Editing a nanobody against a bacterial HIT domain protein

The target is a HIT domain-containing protein from a Xanthomonadales bacterium.

Target sequence: MSITLDPRLADECLVLQASAHGWILLRDEARFPWCLWVPRSDAVEFHRLEGSLQRLTLSVVARLGQLIAAEPDVEKVNVAALGNIVRQQHWHVVGRHENDPQWPGPPFGLPRQPCSPALLTARSERLRQGLISSADPLTPQP

Starting nanobody, numbered sequentially and not by an antibody scheme: QVQLVESGGGLVQAGGSLRLSCAASGSISSFYQMGWYRQAPGKQRELVAAIMHNGRTVYADSVKGRFTLSRDNAKNTVYLQMNSLKPEDTAVYYCNVIFELTYWGQGTQVTVSS

Folding the sequences together gives this model.
């Protein structure tokens, strides 16, 4: 049947794109610019994804890495898939810098700090425009 | 398939108000995001306002304090109340809904004369 986005992922994010292949999300998180890729699959584990969606996932994560690396103050990009709490497979692409609140540790474990409206809007607009202006097959026509 | 019908656009004097409506077909209780974008001639479509899944609203800086986004789940409708309109608000306004896919309305023209 139809694969849906887990509400626990949606609750804390602005959705940048929904396509036949998955969802691209921007976390409402002030500490770091933080995107998620959620492939449209009931496979919990990356190694169980259908092969073409595995390859697409790597391509999407790489594209998100480029966009996140271009965000203000980003010095390093972290990429991870955990899923210990929300089991629907999702990939984190997180911009880091040496003065961020959790450097050098991973970006998990502290409470989310919601963005100011201005910050969320600014990140969302830059990322959305980056997704639209690419020849990325995940970017639907308007 | 979600169908979106915008209404409420038109011509208004600067300083005036308009209320845009976007009615959705089908069940929308689980929509992940709803909102409005706008596009002026020769410009890219830009976010005006969105309601996130958790109910938080996000506004473009250019409309903050003047526009209010709300929804009525019983009527499957989202509203954009636009106050203190300026000529630079002139654009085609598009309803946007995110469910299993991204959906767009056909657009409604808003024209603000000086």
């Amino acid at each position: 049947m139809s694969i849906t986005l887990d509400p626990r992922l949606a609750d804390e994010c602005l959705v940048l794109q929904a396509s036949a292949h998955g969802w691209i999300l921007l976390r409402d998180e002030a500490r770091f610019p933080w995107c998620l890729w959620v492939p449209r699959s009931d496979a919990v584990e990356f190694h169980r994804l259908e092969g073409s969606l595995q390859r697409l996932t790597l391509s999407v994560v790489a594209r998100l890495g480029q966009l996140i690396a271009a965000e203000p103050d980003v010095e390093k990009v972290n990429v991870a898939a955990l899923g210990n709490i929300v089991r629907q497979q999702h990939w984190h692409v997180v911009g880091r810098h040496e003065n961020d609140p959790q450097w050098p540790g991973p970006p998990f474990g502290l409470p989310r700090q919601p963005c100011s409206p201005a910050l969320l809007t600014a990140r969302s607009e830059r990322l959305r425009q980056g997704l639209i202006s690419s020849a990325d097959p995940l970017t639907p026509q308007p | 398939q979600v169908q979106l019908v915008e209404s409420g656009g038109g011509l208004v004097q600067a300083g005036g108000s308009l209320r845009l409506s976007c009615a959705a077909s089908g069940s929308i209780s689980s929509f992940y995001q709803m909102g409005w974008y706008r596009q002026a001639p020769g410009k890219q479509r830009e976010l005006v306002a969105a309601i996130m899944h958790n109910g938080r609203t996000v506004y473009a800086d250019s409309v903050k304090g003047r526009f209010t986004l709300s929804r009525d789940n019983a009527k499957n409708t989202v509203y954009l109340q636009m106050n203190s309109l300026k000529p630079e608000d002139t654009a085609v306004y598009y309803c946007n809904v995110i469910f299993e896919l991204t959906y767009w309305g056909q657009g409604t023209q808003v024209t603000v004369s000086s």

Nothing here is measured experimentally: all structures and binding effects are computational predictions.

The first variant, F99->M in the binder's CDR3, is a better predicted binder than the starting design and becomes the current lead. Phenylalanine only grazes target A18 and W23, and methionine does the same. A flexible side chain may be easier to accommodate here than a rigid ring, but the contacts do not explain the gain.

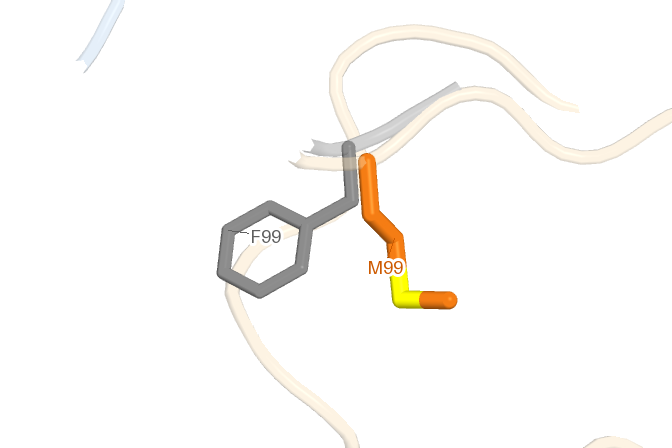
F99->M, with the old side chain in gray and the new one in orange; target residues, blue in the close-ups, are too distant to appear here. Dashes in these pictures mark polar contacts in a single prediction; some don't hold up in repeat predictions, and the text doesn't count them.

M34->T/I98->F, pairing a CDR1 edit with a CDR3 edit, outperforms the current lead in silico, and both edits are carried forward. Neither side chain at binder position 34 has a lasting contact with the target. At 98, isoleucine touches only target V15, whereas phenylalanine lies across V15, L16 and Q17. Elsewhere, binder Y32 trades target A10 for W23, and the backbones of binder Y59 and M99 gain hydrogen bonds to target T121 and W23, respectively. Binder L47 loses its backbone hydrogen bond to target E125, and binder M52 loses touch with target D28. Broader coverage of the target strand by the aromatic ring is a plausible source of the gain, although the two edits cannot be credited separately.

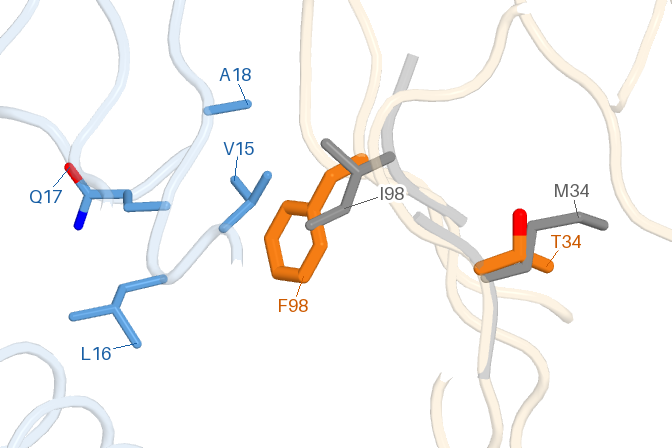
M34->T/I98->F, shown with target V15, L16, Q17 and A18.

L101->G in CDR3 is predicted to be harmless but no improvement, so the current lead keeps leucine. Leucine rests against target S19 and A20, while glycine only brushes A18 and S19. The neighboring binder residue E100 gains a contact with target R40. Either this offsets the loss, or the leucine contact is worth little to begin with.

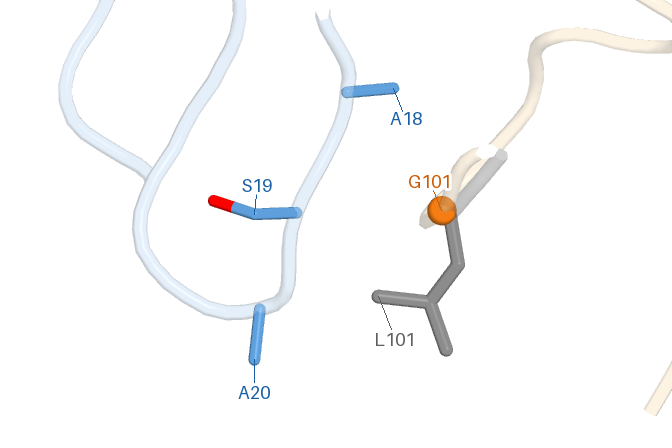
L101->G beside target A18, S19 and A20.

With Y32->R/R56->L, in CDR1 and CDR2, the nanobody is a far poorer predicted binder, and the edits are dropped. Binder Y32 lies against target L5 and W23 and hydrogen bonds to the L5 backbone; arginine holds no persistent contact there. Binder R56 forms a salt bridge with target D28 and a hydrogen bond to the backbone of target C115; leucine can make neither and scarcely reaches D28. Binder H53 also loses contacts with target P7 and A10 and its hydrogen bond to D11, although binder F31 picks up target L5 and A10. Both edits look chemically mismatched, one bringing charge to a nonpolar patch and the other removing an acid's partner, but their shares of the loss are unknown.

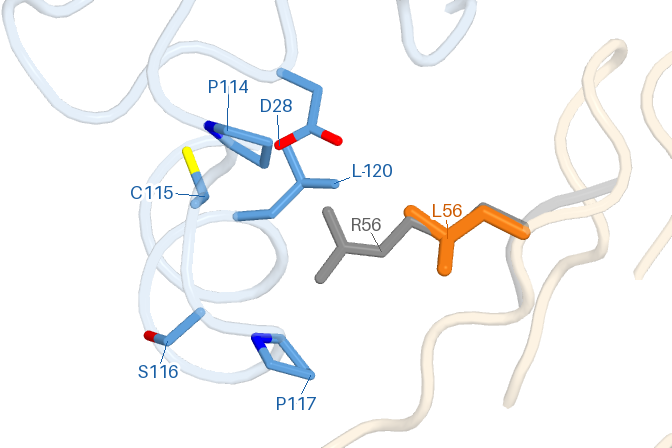
The R56->L edit, with target D28, the stretch from P114 to P117, and L120.

The variant L101->F underperforms the current lead in silico and is set aside. Phenylalanine meets the same target residues as leucine, S19 and A20, so the contacts offer no explanation. Since glycine is tolerated, a reasonable inference is that this position gains little from bulk and accommodates a large, rigid ring less easily.

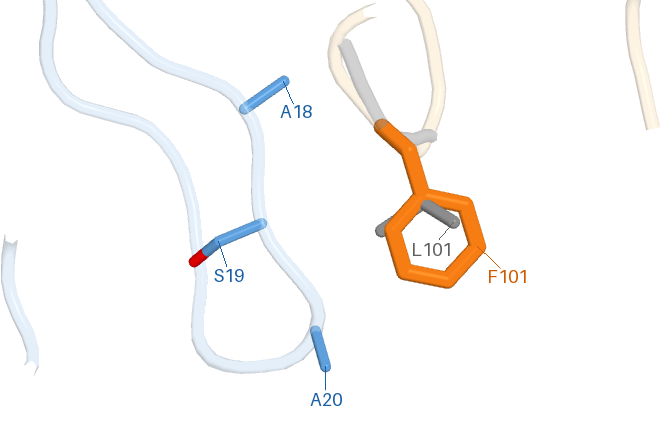
L101->F next to target A18, S19 and A20.

M99->K, again in CDR3, is predicted to be helpful and joins the current lead. Lysine keeps the hydrogen bond to target W23, which comes from the binder's backbone and needs no particular side chain. In the framework, binder L47 regains its backbone hydrogen bond to target E125. No salt bridge appears for the lysine. The progression from phenylalanine to methionine to lysine would fit a partly exposed position that prefers a flexible, easily solvated side chain, though the contacts do not establish this.

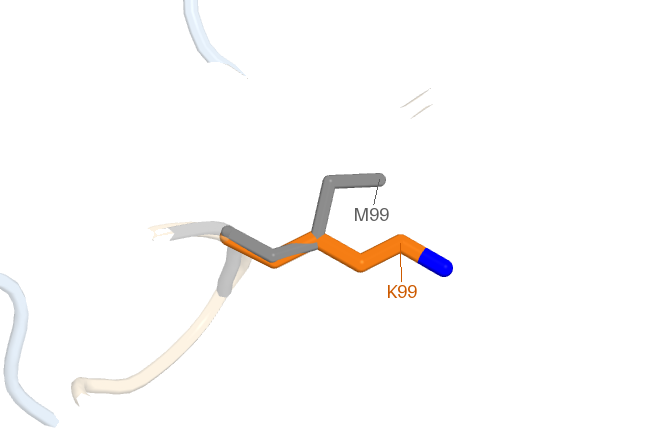
M99->K, with no target residue near enough to be drawn.

Y32->M/F98->G underperforms by a wide margin in silico and is not kept. The edits remove the binder's tyrosine from target L5 and W23 and its phenylalanine from target V15, L16 and Q17. The variant cannot be placed reliably on the target, so there are no new contacts to interpret. Losing both rings may leave too little nonpolar surface to seat the binder, and glycine may also loosen CDR3.

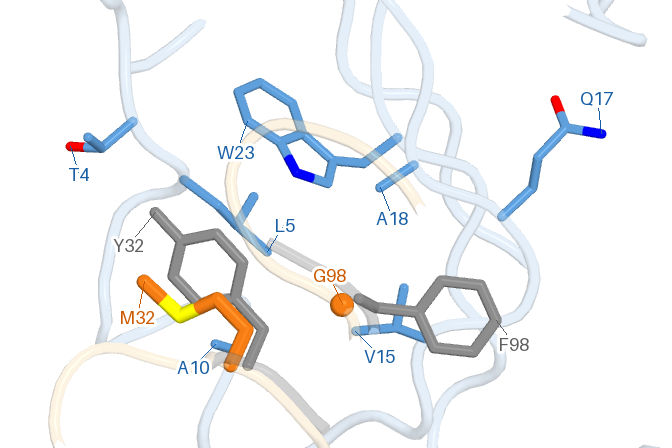
Y32->M/F98->G, with target residues including L5, V15, Q17 and W23.

Combining edits in CDR1 and CDR3 as Y32->F/T102->H is predicted to be very harmful, and the current lead stands. Lacking the hydroxyl, binder F32 makes no hydrogen bond to target L5, and it touches L5 and A10 instead of L5 and W23. Binder H102 preserves the backbone-to-backbone hydrogen bond with target A18 but loses the additional bond that threonine makes to that backbone. The framework also lets go of part of a target helix: binder Q44 and R45 lose target Q129, and binder L47 loses its bond to target E125. The cost could come from either missing hydroxyl or from the wider shift.

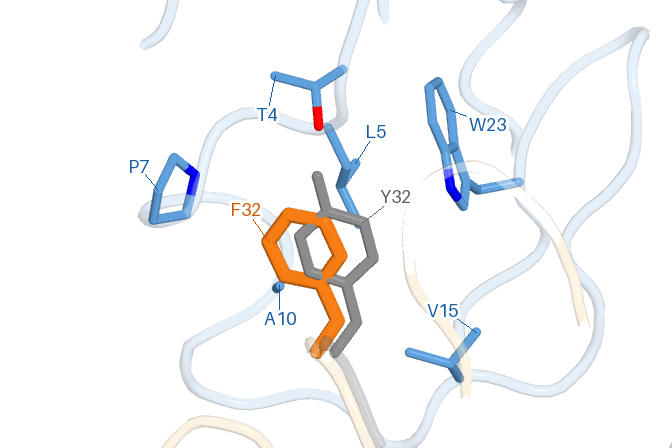
The Y32->F edit among target T4, L5, P7, A10, V15 and W23.

On its own, Y32->G gives a poorer predicted binder, so tyrosine stays. Glycine retains neither the contacts with target L5 and W23 nor the hydrogen bond to the L5 backbone. This single edit suggests that a side chain here contributes, but it does not distinguish the value of nonpolar contact from that of the hydrogen bond.

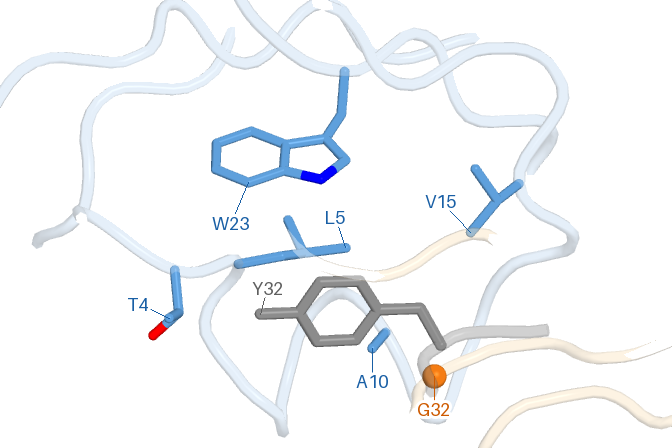
Y32->G, shown with target T4, L5, A10, V15 and W23.

The CDR2 edit M52->R is predicted to be strongly harmful and is discarded. Methionine sits against target C13 and L14. Arginine keeps L14 and reaches target D28 to form a salt bridge. Meanwhile binder R56 loses both its own bridge to D28 and its hydrogen bond to target C115, and binder H53 loses its packing against target D11. The two arginines appear to compete for one carboxylate. A new salt bridge has to be weighed against the interactions it displaces.

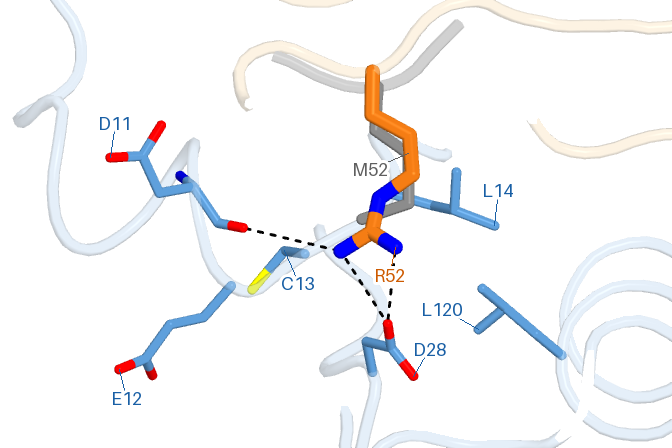
M52->R, with target D11 through L14, D28 and L120.

R56->S yields a much poorer predicted binder than the current lead, which keeps its arginine. The salt bridge to target D28 and the hydrogen bond to the target C115 backbone both vanish, and serine finds no stable partner. Polarity alone seems insufficient: the site probably needs arginine's reach and its positively charged, hydrogen-donating tip.

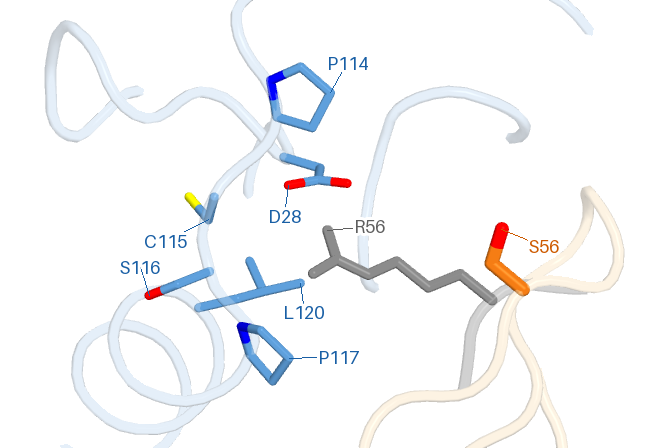
R56->S near target D28, P114 through P117, and L120.

Y59->S, also in CDR2, performs about as well as the current lead in silico and is not adopted. Both residues hydrogen bond to target T121 through their backbone. That would explain why a large ring can be exchanged for a small polar group with little predicted effect.

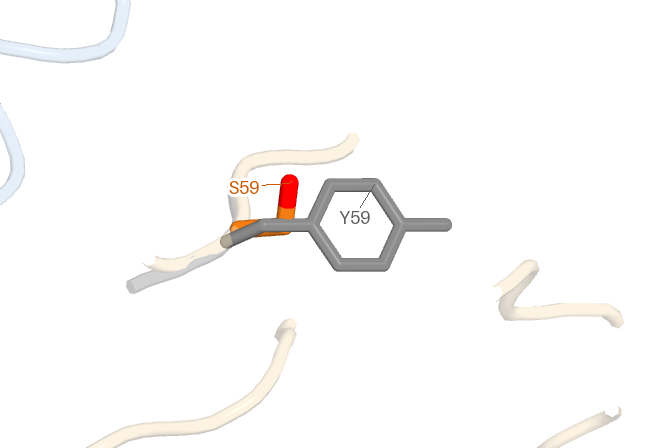
Y59->S, with no target residue within drawing distance.

The double edit Y32->I/N54->Y makes a far poorer predicted binder, and neither change is retained. Binder I32 touches target L5 and V15, without tyrosine's hydrogen bond or W23 contact. In CDR2, binder N54 lies against target D11 and hydrogen bonds to its backbone; the larger tyrosine instead contacts target E12, C13 and D28 and hydrogen bonds to D28. Binder R56 gains packing against D28, but binder M52 loses target C13, and binder Q44 and R45 lose target Q129. The new contacts may come at the price of a less favorable overall seating, though either edit could be responsible.

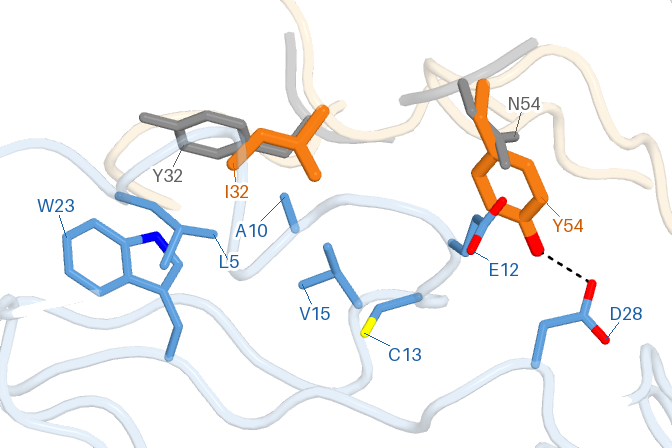
Y32->I/N54->Y, with target residues including L5, E12, C13, V15 and D28.

R56->H/Y59->F underperforms in silico, leaving the current lead unchanged. Histidine, shorter than arginine and mostly neutral, keeps no steady hold on target D28 or C115. Binder F59 maintains the backbone hydrogen bond to target T121. Given the earlier single edits at these positions, the loss of R56 is the likelier cause. The contacts do not show why the penalty is milder than with R56->S.

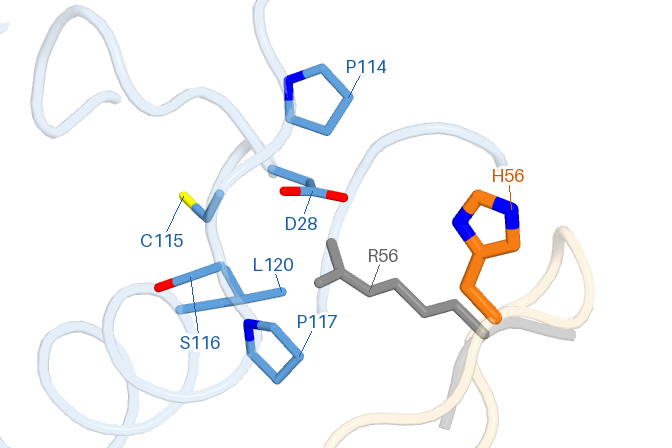
The R56->H edit beside target D28, P114 through P117, and L120.

Y32->L is predicted to be harmless, with no clear gain, so the current lead retains tyrosine. Leucine stays in touch with target L5 but gives up the hydrogen bond and the contact with target W23. Set beside the glycine variant, this suggests that nonpolar contact around L5 matters more than the hydroxyl. It also cautions against blaming position 32 for the large losses with methionine, phenylalanine and isoleucine, each of which comes with a second edit.

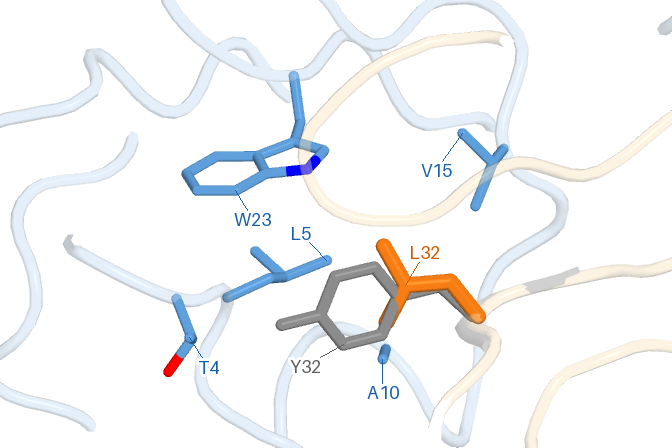
Y32->L among target T4, L5, A10, V15 and W23.

The best design overall carries M34->T/I98->F/F99->K relative to the start. It is a far better predicted binder than the starting nanobody, and its interface is modelled with confidence.

Final sequence: QVQLVESGGGLVQAGGSLRLSCAASGSISSFYQTGWYRQAPGKQRELVAAIMHNGRTVYADSVKGRFTLSRDNAKNTVYLQMNSLKPEDTAVYYCNVFKELTYWGQGTQVTVSS

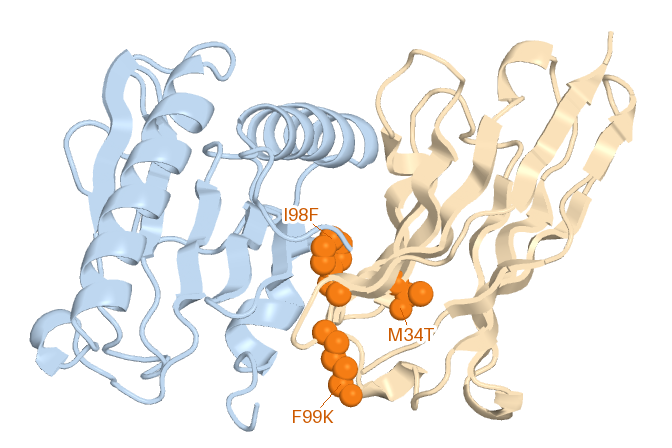
The whole final complex, with the target in pale blue, the binder in pale orange and the side chains that differ from the start as orange spheres.

Against this target, the predictions favor nonpolar contact along the target's N-terminal region, supported by a well-placed charge. Binder R56, spanning target D28 and the C115 backbone, has the clearest support, since every variant lacking it fares worse. Nearby, binder position 52 favors methionine against target C13 and L14 over a second arginine. Position 32 favors a side chain that covers target L5, with tyrosine and leucine about equal. Phenylalanine at 98 along target V15 to Q17 also appears favorable, as do the small hydrogen-bonding residues N54 and T102 at the backbones of target D11 and A18, although the evidence for these, and for T34, comes only from paired edits.

Where the binder bonds through its backbone, the predictions allow more freedom: position 59 accepts serine, and position 99 does best with lysine among the residues tried. They disfavor shortening R56, adding a rival for its salt bridge, stripping position 32 to glycine, and placing a bulky ring at 101.